Changing a minibinder against RAD59

The binder covered a mostly helical surface of RAD59, a DNA repair protein from the yeast family Saccharomycetaceae. Two target helices lay side by side there, offering a nonpolar patch flanked by glutamates, and the 87-residue binder laid its third helix across them. The structures were all generated by models, and the effects on binding were predicted from them, with nothing measured.

Target sequence: MTSRVSHNITYSTTKYKAAAGLSLGDFDIIEDWEGRPASLWSVQRIGNLQSQIEKYTYGIRQQRQGRKGLECIGLSRLIPKHLLITFANKSFGYDGWVLDLISVTVKEAIEHSEKIGDKATEREETMYTVVANAEVRVTLKDGTNTTARATERCTLSSKGECFSRVKKMAANSAFKNAILNFENIVLDHAIKVEGKYYTDNLYKPQIKKEELGLQNTIS

Starting binder: MSEEEIEKILDNPEFREVVEEMREILRRMKNSKDPDLQFEVMKIKFRRLRRSMGPEAQLVAVRLLLEREDLSEKEREFLEEKEKEIQ

Each mutant was made from the running best, initially this starting binder. Residues below are the binder's unless marked as the target's.

The first mutant combined V41I and R51I. V41 had rested on target L187, while R51 had lain against target E71 and formed a salt bridge with target E183. With these changes, the binder was predicted to rank far below the running best. No reliable pose emerged. Isoleucine may have crowded position 41, or the lost charge at 51 may have mattered.

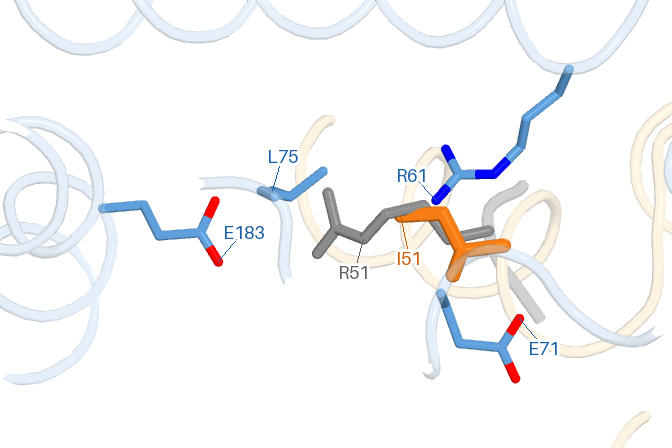
R51I near target R61, E71, L75 and E183, with the mutant laid onto the earlier pose, the old side chain gray, the new one orange and target residues blue. In every panel, a dashed line is a polar contact in that particular model; the text goes by what most predictions agree on, which may be fewer bonds.

Next came L37N and E40L. L37 had nestled among target V43, H189, A190 and V193, and E40 had leaned on target V43. The predicted outcome for binding was a decline. N37 only grazed the patch, L40 settled on target G47, and the binder shifted, with R47 and R50 losing their salt bridges to target E54. A polar amide probably suited that largely nonpolar patch poorly.

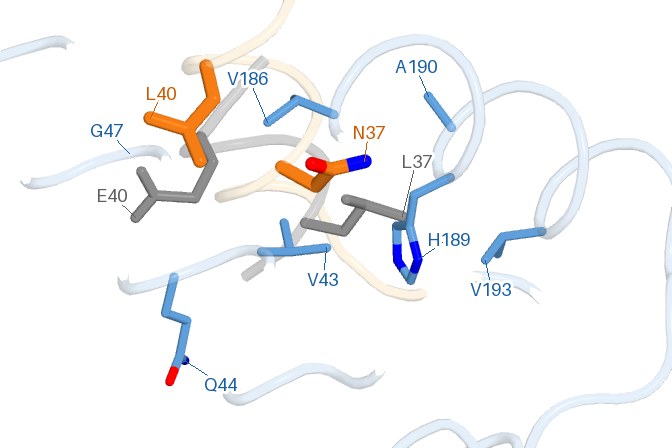
L37N and E40L with target V43, Q44, G47, V186, H189, A190 and V193.

E40Y replaced the same glutamate beside target V43, and R47V removed an arginine that had run along target Q50, S51 and E54, pairing with that glutamate. Judged against the running best, this mutant's modelled hold was much looser. Its placement was uncertain. Valine lacks arginine's reach and charge, and tyrosine may have been too bulky at 40.

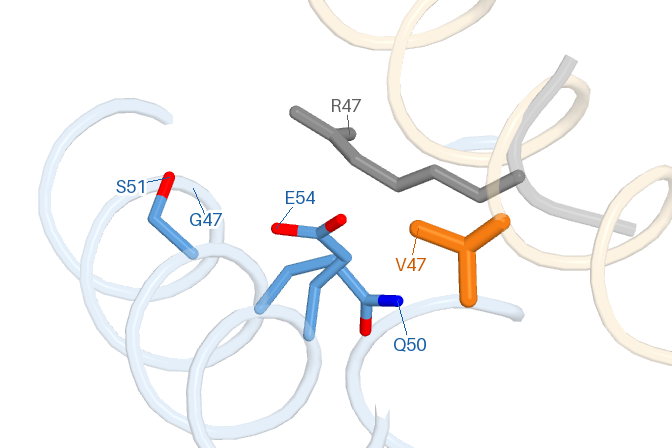
R47V with target G47, Q50, S51 and E54.

R47K and R48K turned neighbouring arginines into lysines. R47 had paired with target E54, while R48 had made a salt bridge with target E183 and a hydrogen bond with target N184. The binder was predicted to rank below the running best, and could not be placed with confidence. Since both charges were kept, arginine's broad, hydrogen-bonding tip may have mattered at one or both sites.

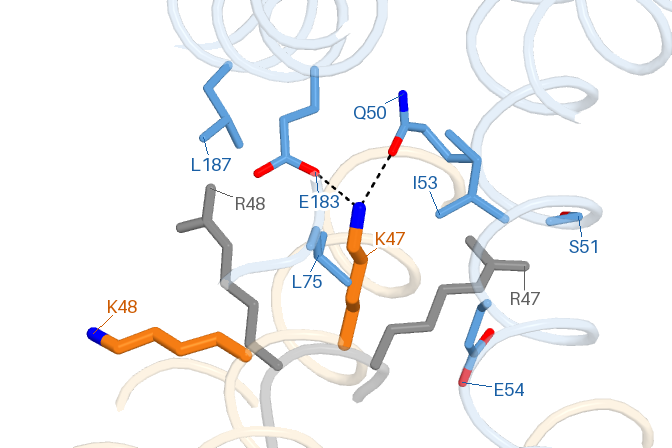
R47K and R48K with target Q50, S51, I53, E54, L75, E183 and L187.

D34S altered a loop residue that had just brushed target Y203, and R50E reversed a charge that had packed against target E54 and Y58 and paired with the former. The computed outcome was a steep decline in binding. There was no trustworthy pose, but repulsion between E50 and target E54 was a plausible cause.

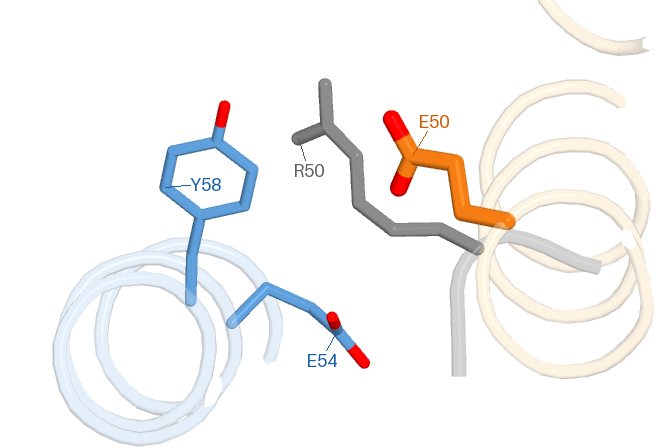
R50E with target E54 and Y58.

K45E came with R48L. K45 had scarcely reached target L187, whereas R48 had bonded to target E183 and N184. This mutant's predicted grip was far looser than the running best's. The modelling found no dependable arrangement. Leucine could make neither of those polar bonds, and E45 may have added unwelcome negative charge in the same area.

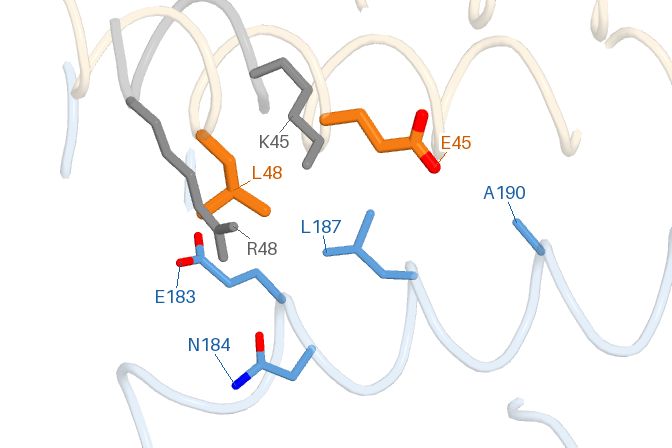
R48L and K45E with target E183, N184, L187 and A190.

Q38M took away a glutamine hydrogen-bonded to target E194, and R50E again replaced the arginine on target E54 and Y58. The binder likely ranked well below the running best, by prediction. Its position was unresolved. Two large losses with different partners pointed toward R50E, although methionine also gave up a hydrogen bond here.

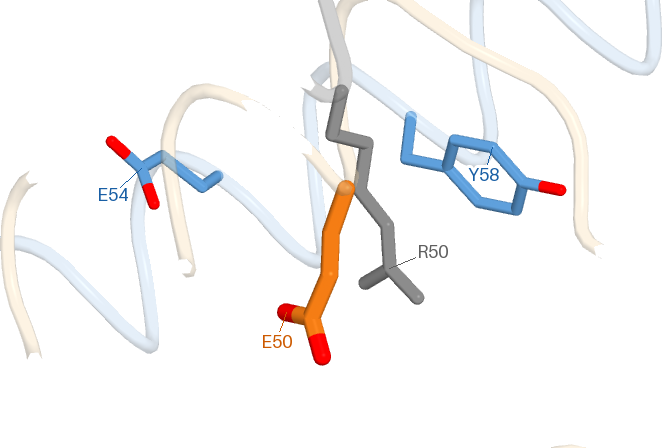
R50E beside target E54 and Y58.

L37V shortened the leucine on target V43, H189, A190 and V193, while R48K swapped the arginine bonded to target E183 and N184. The predicted result was a large drop in binding. No convincing complex formed in the model. Both changes were conservative and their effects could not be separated, but R48K had now appeared in two weaker mutants.

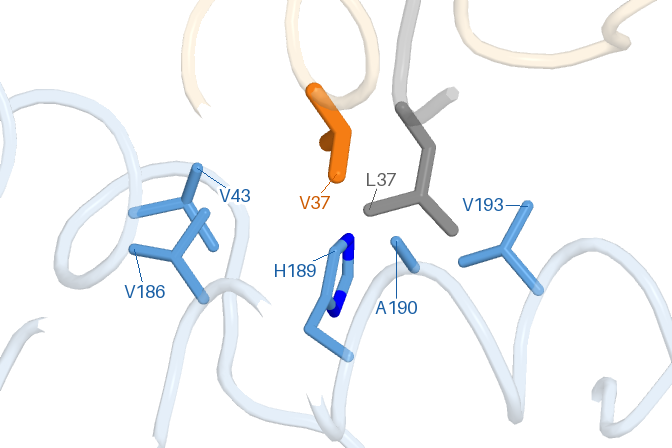
L37V with target V43, V186, H189, A190 and V193.

I44Y enlarged a residue packed against target E183, V186 and L187, and I86V trimmed one that had hardly met target Y58. Against the running best, the computed hold was much weaker. The pose was left in doubt. I44 sat in the middle of the interface, where a tyrosine ring may simply not have fitted.

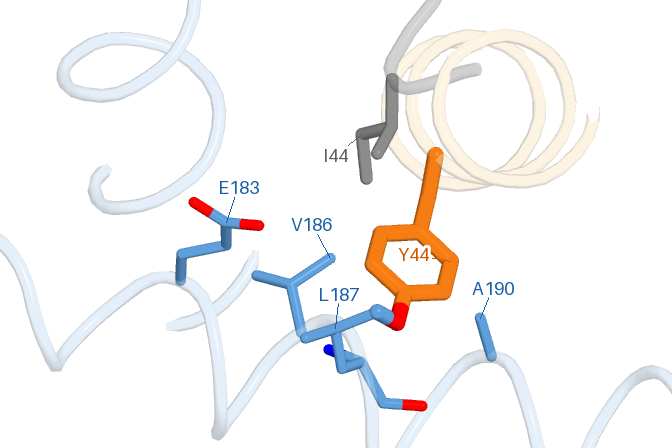
I44Y with target E183, V186, L187 and A190.

S32I changed a loop serine in faint contact with target E194, and R47E reversed the arginine along target Q50, S51 and E54. With this pair, the binder was expected to rank below the running best. I32 found target V193, but E47 lay against the like-charged target E54. The binder moved, and K82 lost its own salt bridge to that glutamate. Repulsion probably outweighed the new packing.

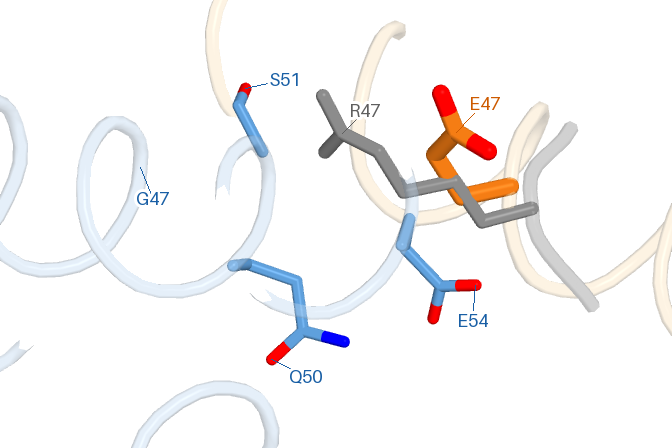
R47E with target G47, Q50, S51 and E54.

D36L and L37E swapped the order of an acidic and a nonpolar residue. D36 had skimmed target L40, and L37 had covered the patch around target A190. The outcome for predicted binding was a sharp decline. No pose could be trusted, though burying a carboxylate on that patch would likely have been costly.

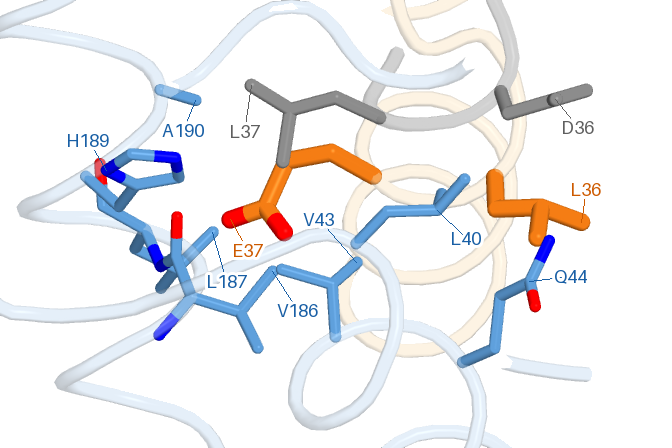
L37E and D36L near target L40, V43, V186, H189 and A190, with the mutant laid onto the earlier pose.

D34N and F46E changed two peripheral residues, which had lightly touched target Y203 and E54, respectively. The modelled hold was looser than that of the running best. N34 packed on target Y203, but E46 brought negative charge close to target E54, and as the binder shifted R50 came off target Y58. Again, an acid near that glutamate seemed the likelier problem.

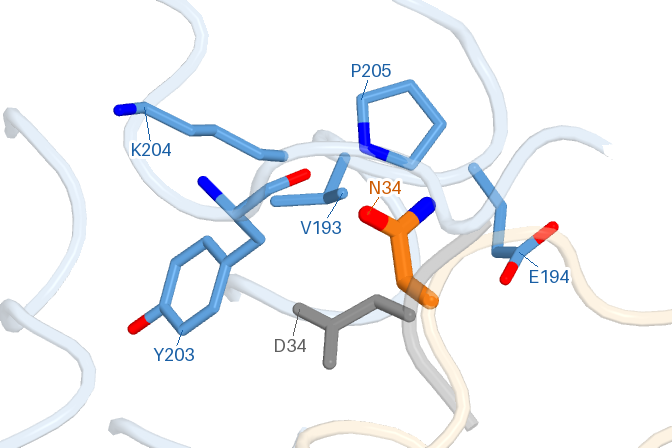
D34N with target V193, E194, Y203, K204 and P205.

R47V and R48L together removed the arginines paired with target E54 and E183. The prediction put this binder below the running best. V47 still packed on target Q50 and E54, L48 made only glancing contact with target E183 and L187, and K82 lost its salt bridge. Nonpolar contact apparently did not replace the charge pairs. Each change had earlier been part of a larger loss, so E40Y and K45E may have done harm of their own.

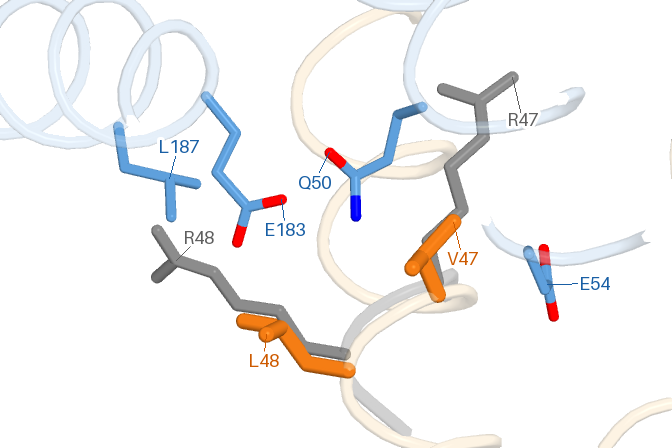
R47V and R48L with target Q50, E54, E183 and L187, the old binder laid onto the new pose.

L37R put a charge in place of the leucine on the target's nonpolar patch, and R51E reversed the arginine that had met target E71 and E183. Binding was computed to fall a long way. The model offered no firm placement. Either change could have been responsible, since one risked burying a charge and the other set an acid among acids.

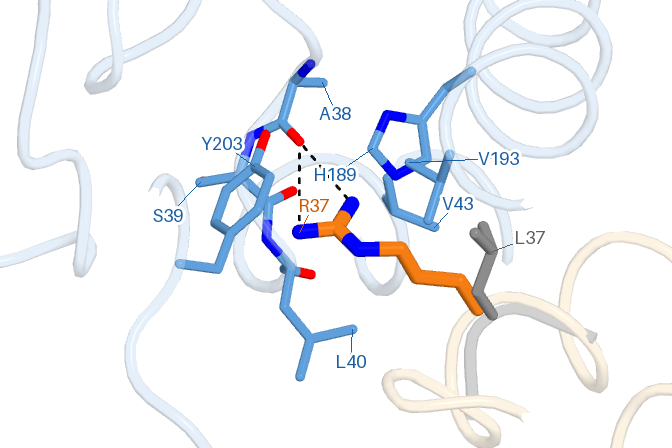
L37R with target A38, S39, L40, V43, H189, V193 and Y203.

R48E reversed the arginine bonded to target E183 and N184, and Q58R replaced a glutamine at the fringe of target Y58. Compared with the running best, the predicted hold was far looser. The binder had no well-defined position. E48 would presumably have repelled target E183, in keeping with the losses in every other mutant lacking R48.

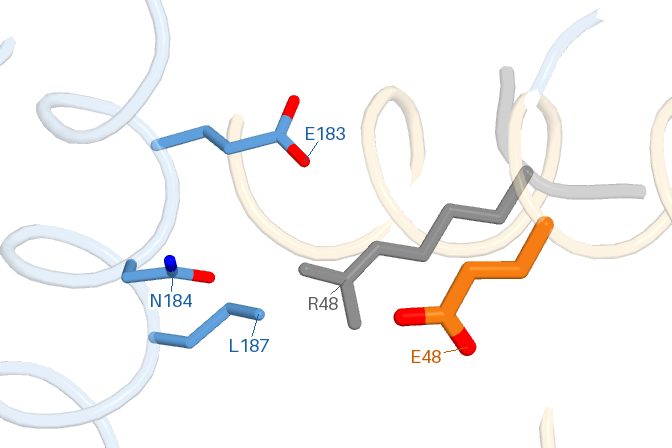
R48E with target E183, N184 and L187.

D36E lengthened the acid that had skimmed target L40, and V41A shrank the valine on target L187. With these changes, the binder was predicted to rank above the running best, and both were carried forward. E36 lightly touched target L40 and Q44, and A41 target V186, L187 and A190. Q38 now packed on target A190 and hydrogen-bonded to its backbone, while K45 packed on target L187. Alanine may have let the helix settle closer, which would fit the loss seen with the larger isoleucine, but neither change was tested alone.

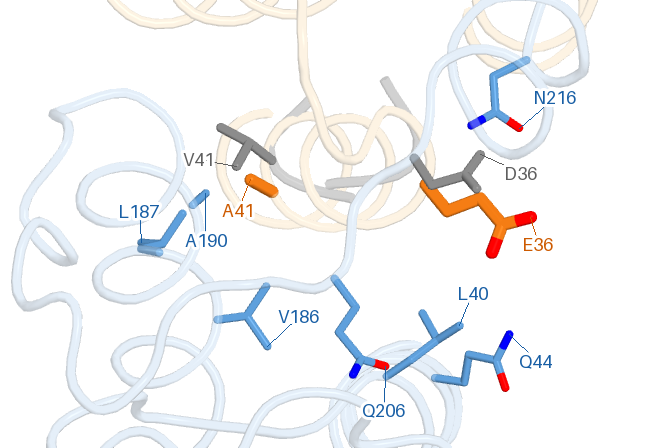
V41A and D36E with target L40, Q44, V186, L187, A190, Q206 and N216.

R28Y and K45Y were then made on that design, where R28 in the second helix had rested on target E194 and K45 on target L187. The predicted outcome for binding was a decline. Y45 kept its contact, but Y28 barely reached target E194. Losing positive charge beside an acidic surface may have been the cost.

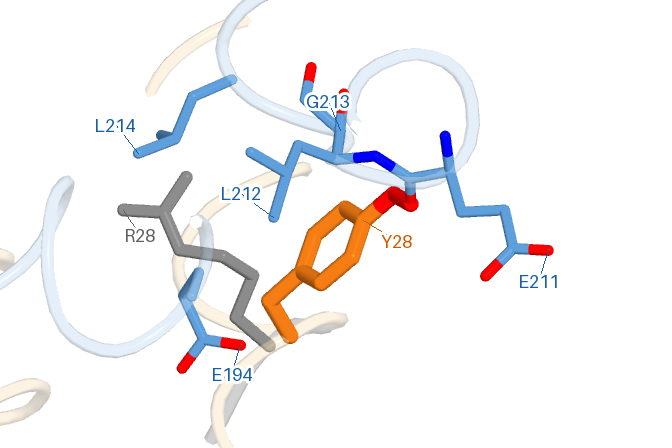
R28Y with target E194, E211, L212, G213 and L214, the old binder laid onto the new pose.

L37V returned, this time with M53L. L37 had packed on target V43, H189, A190 and V193, and M53, in a loop, had made no lasting target contact. Judged against the running best, the modelled hold was firmer, and both changes were kept. V37 packed on target H189 and A190, while L53 stayed off the interface. The binder shifted, bringing D34 onto target V193 and E40 onto target Q44. R47 traded its salt bridge with target E54 for one with target E183, and R51 let go of target E183 and L75. The contacts did not show which change helped. The earlier loss with L37V may have come from R48K, or from still having V41 and D36.

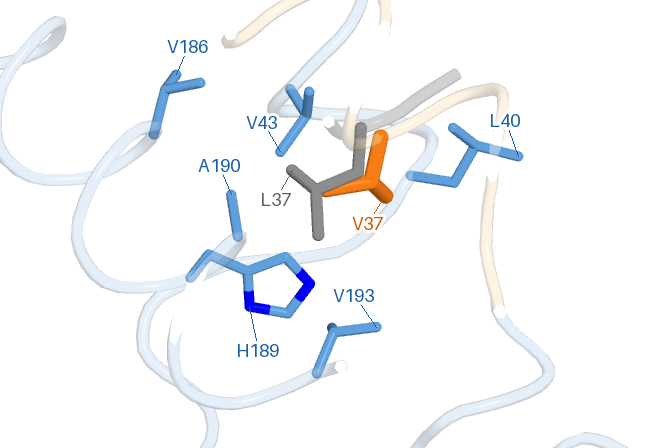
L37V with target L40, V43, V186, H189, A190 and V193.

That mutant was the best overall, carrying D36E, L37V, V41A and M53L. It was predicted to bind far better than the starting design, with a confidently modelled interface.

Final binder: MSEEEIEKILDNPEFREVVEEMREILRRMKNSKDPEVQFEAMKIKFRRLRRSLGPEAQLVAVRLLLEREDLSEKEREFLEEKEKEIQ

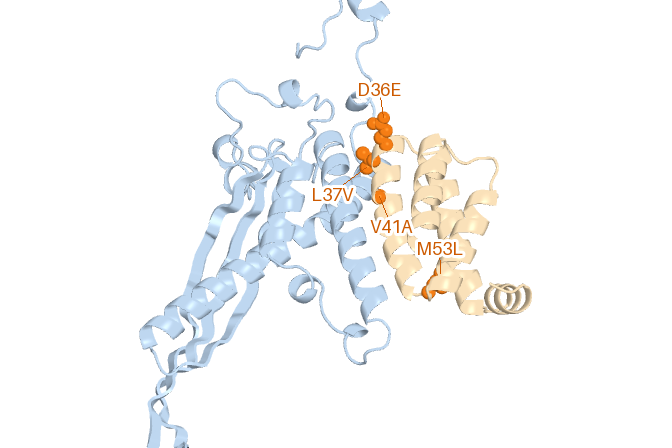
The final complex, with the target pale blue, the binder pale orange and side chains that differ from the start as orange spheres.

For this target, the predictions favored a compact nonpolar centre on the third helix: valine or leucine at 37 against target H189 and A190, a small residue at 41, and isoleucine at 44 against target V186 and L187. Around it they favored positive side chains for the target's glutamates, with R47 and R48 pairing with target E183, and R50 and K82 with target E54. R48 also bonded to target N184, and no mutant replacing it held up, even with lysine. Q38, S32 and the backbone of K33 supplied hydrogen bonds to target E194, and K45 covered target L187. R51 was less clearly useful, ending up near the like-charged target R61.

The predictions disfavored acids at 46, 47, 48, 50 and 51, polar or charged residues at 37, extra bulk at 41 or 44, and nonpolar replacements for the interface arginines. Since every change came in a pair, the patterns that recurred across mutants were the strongest guide.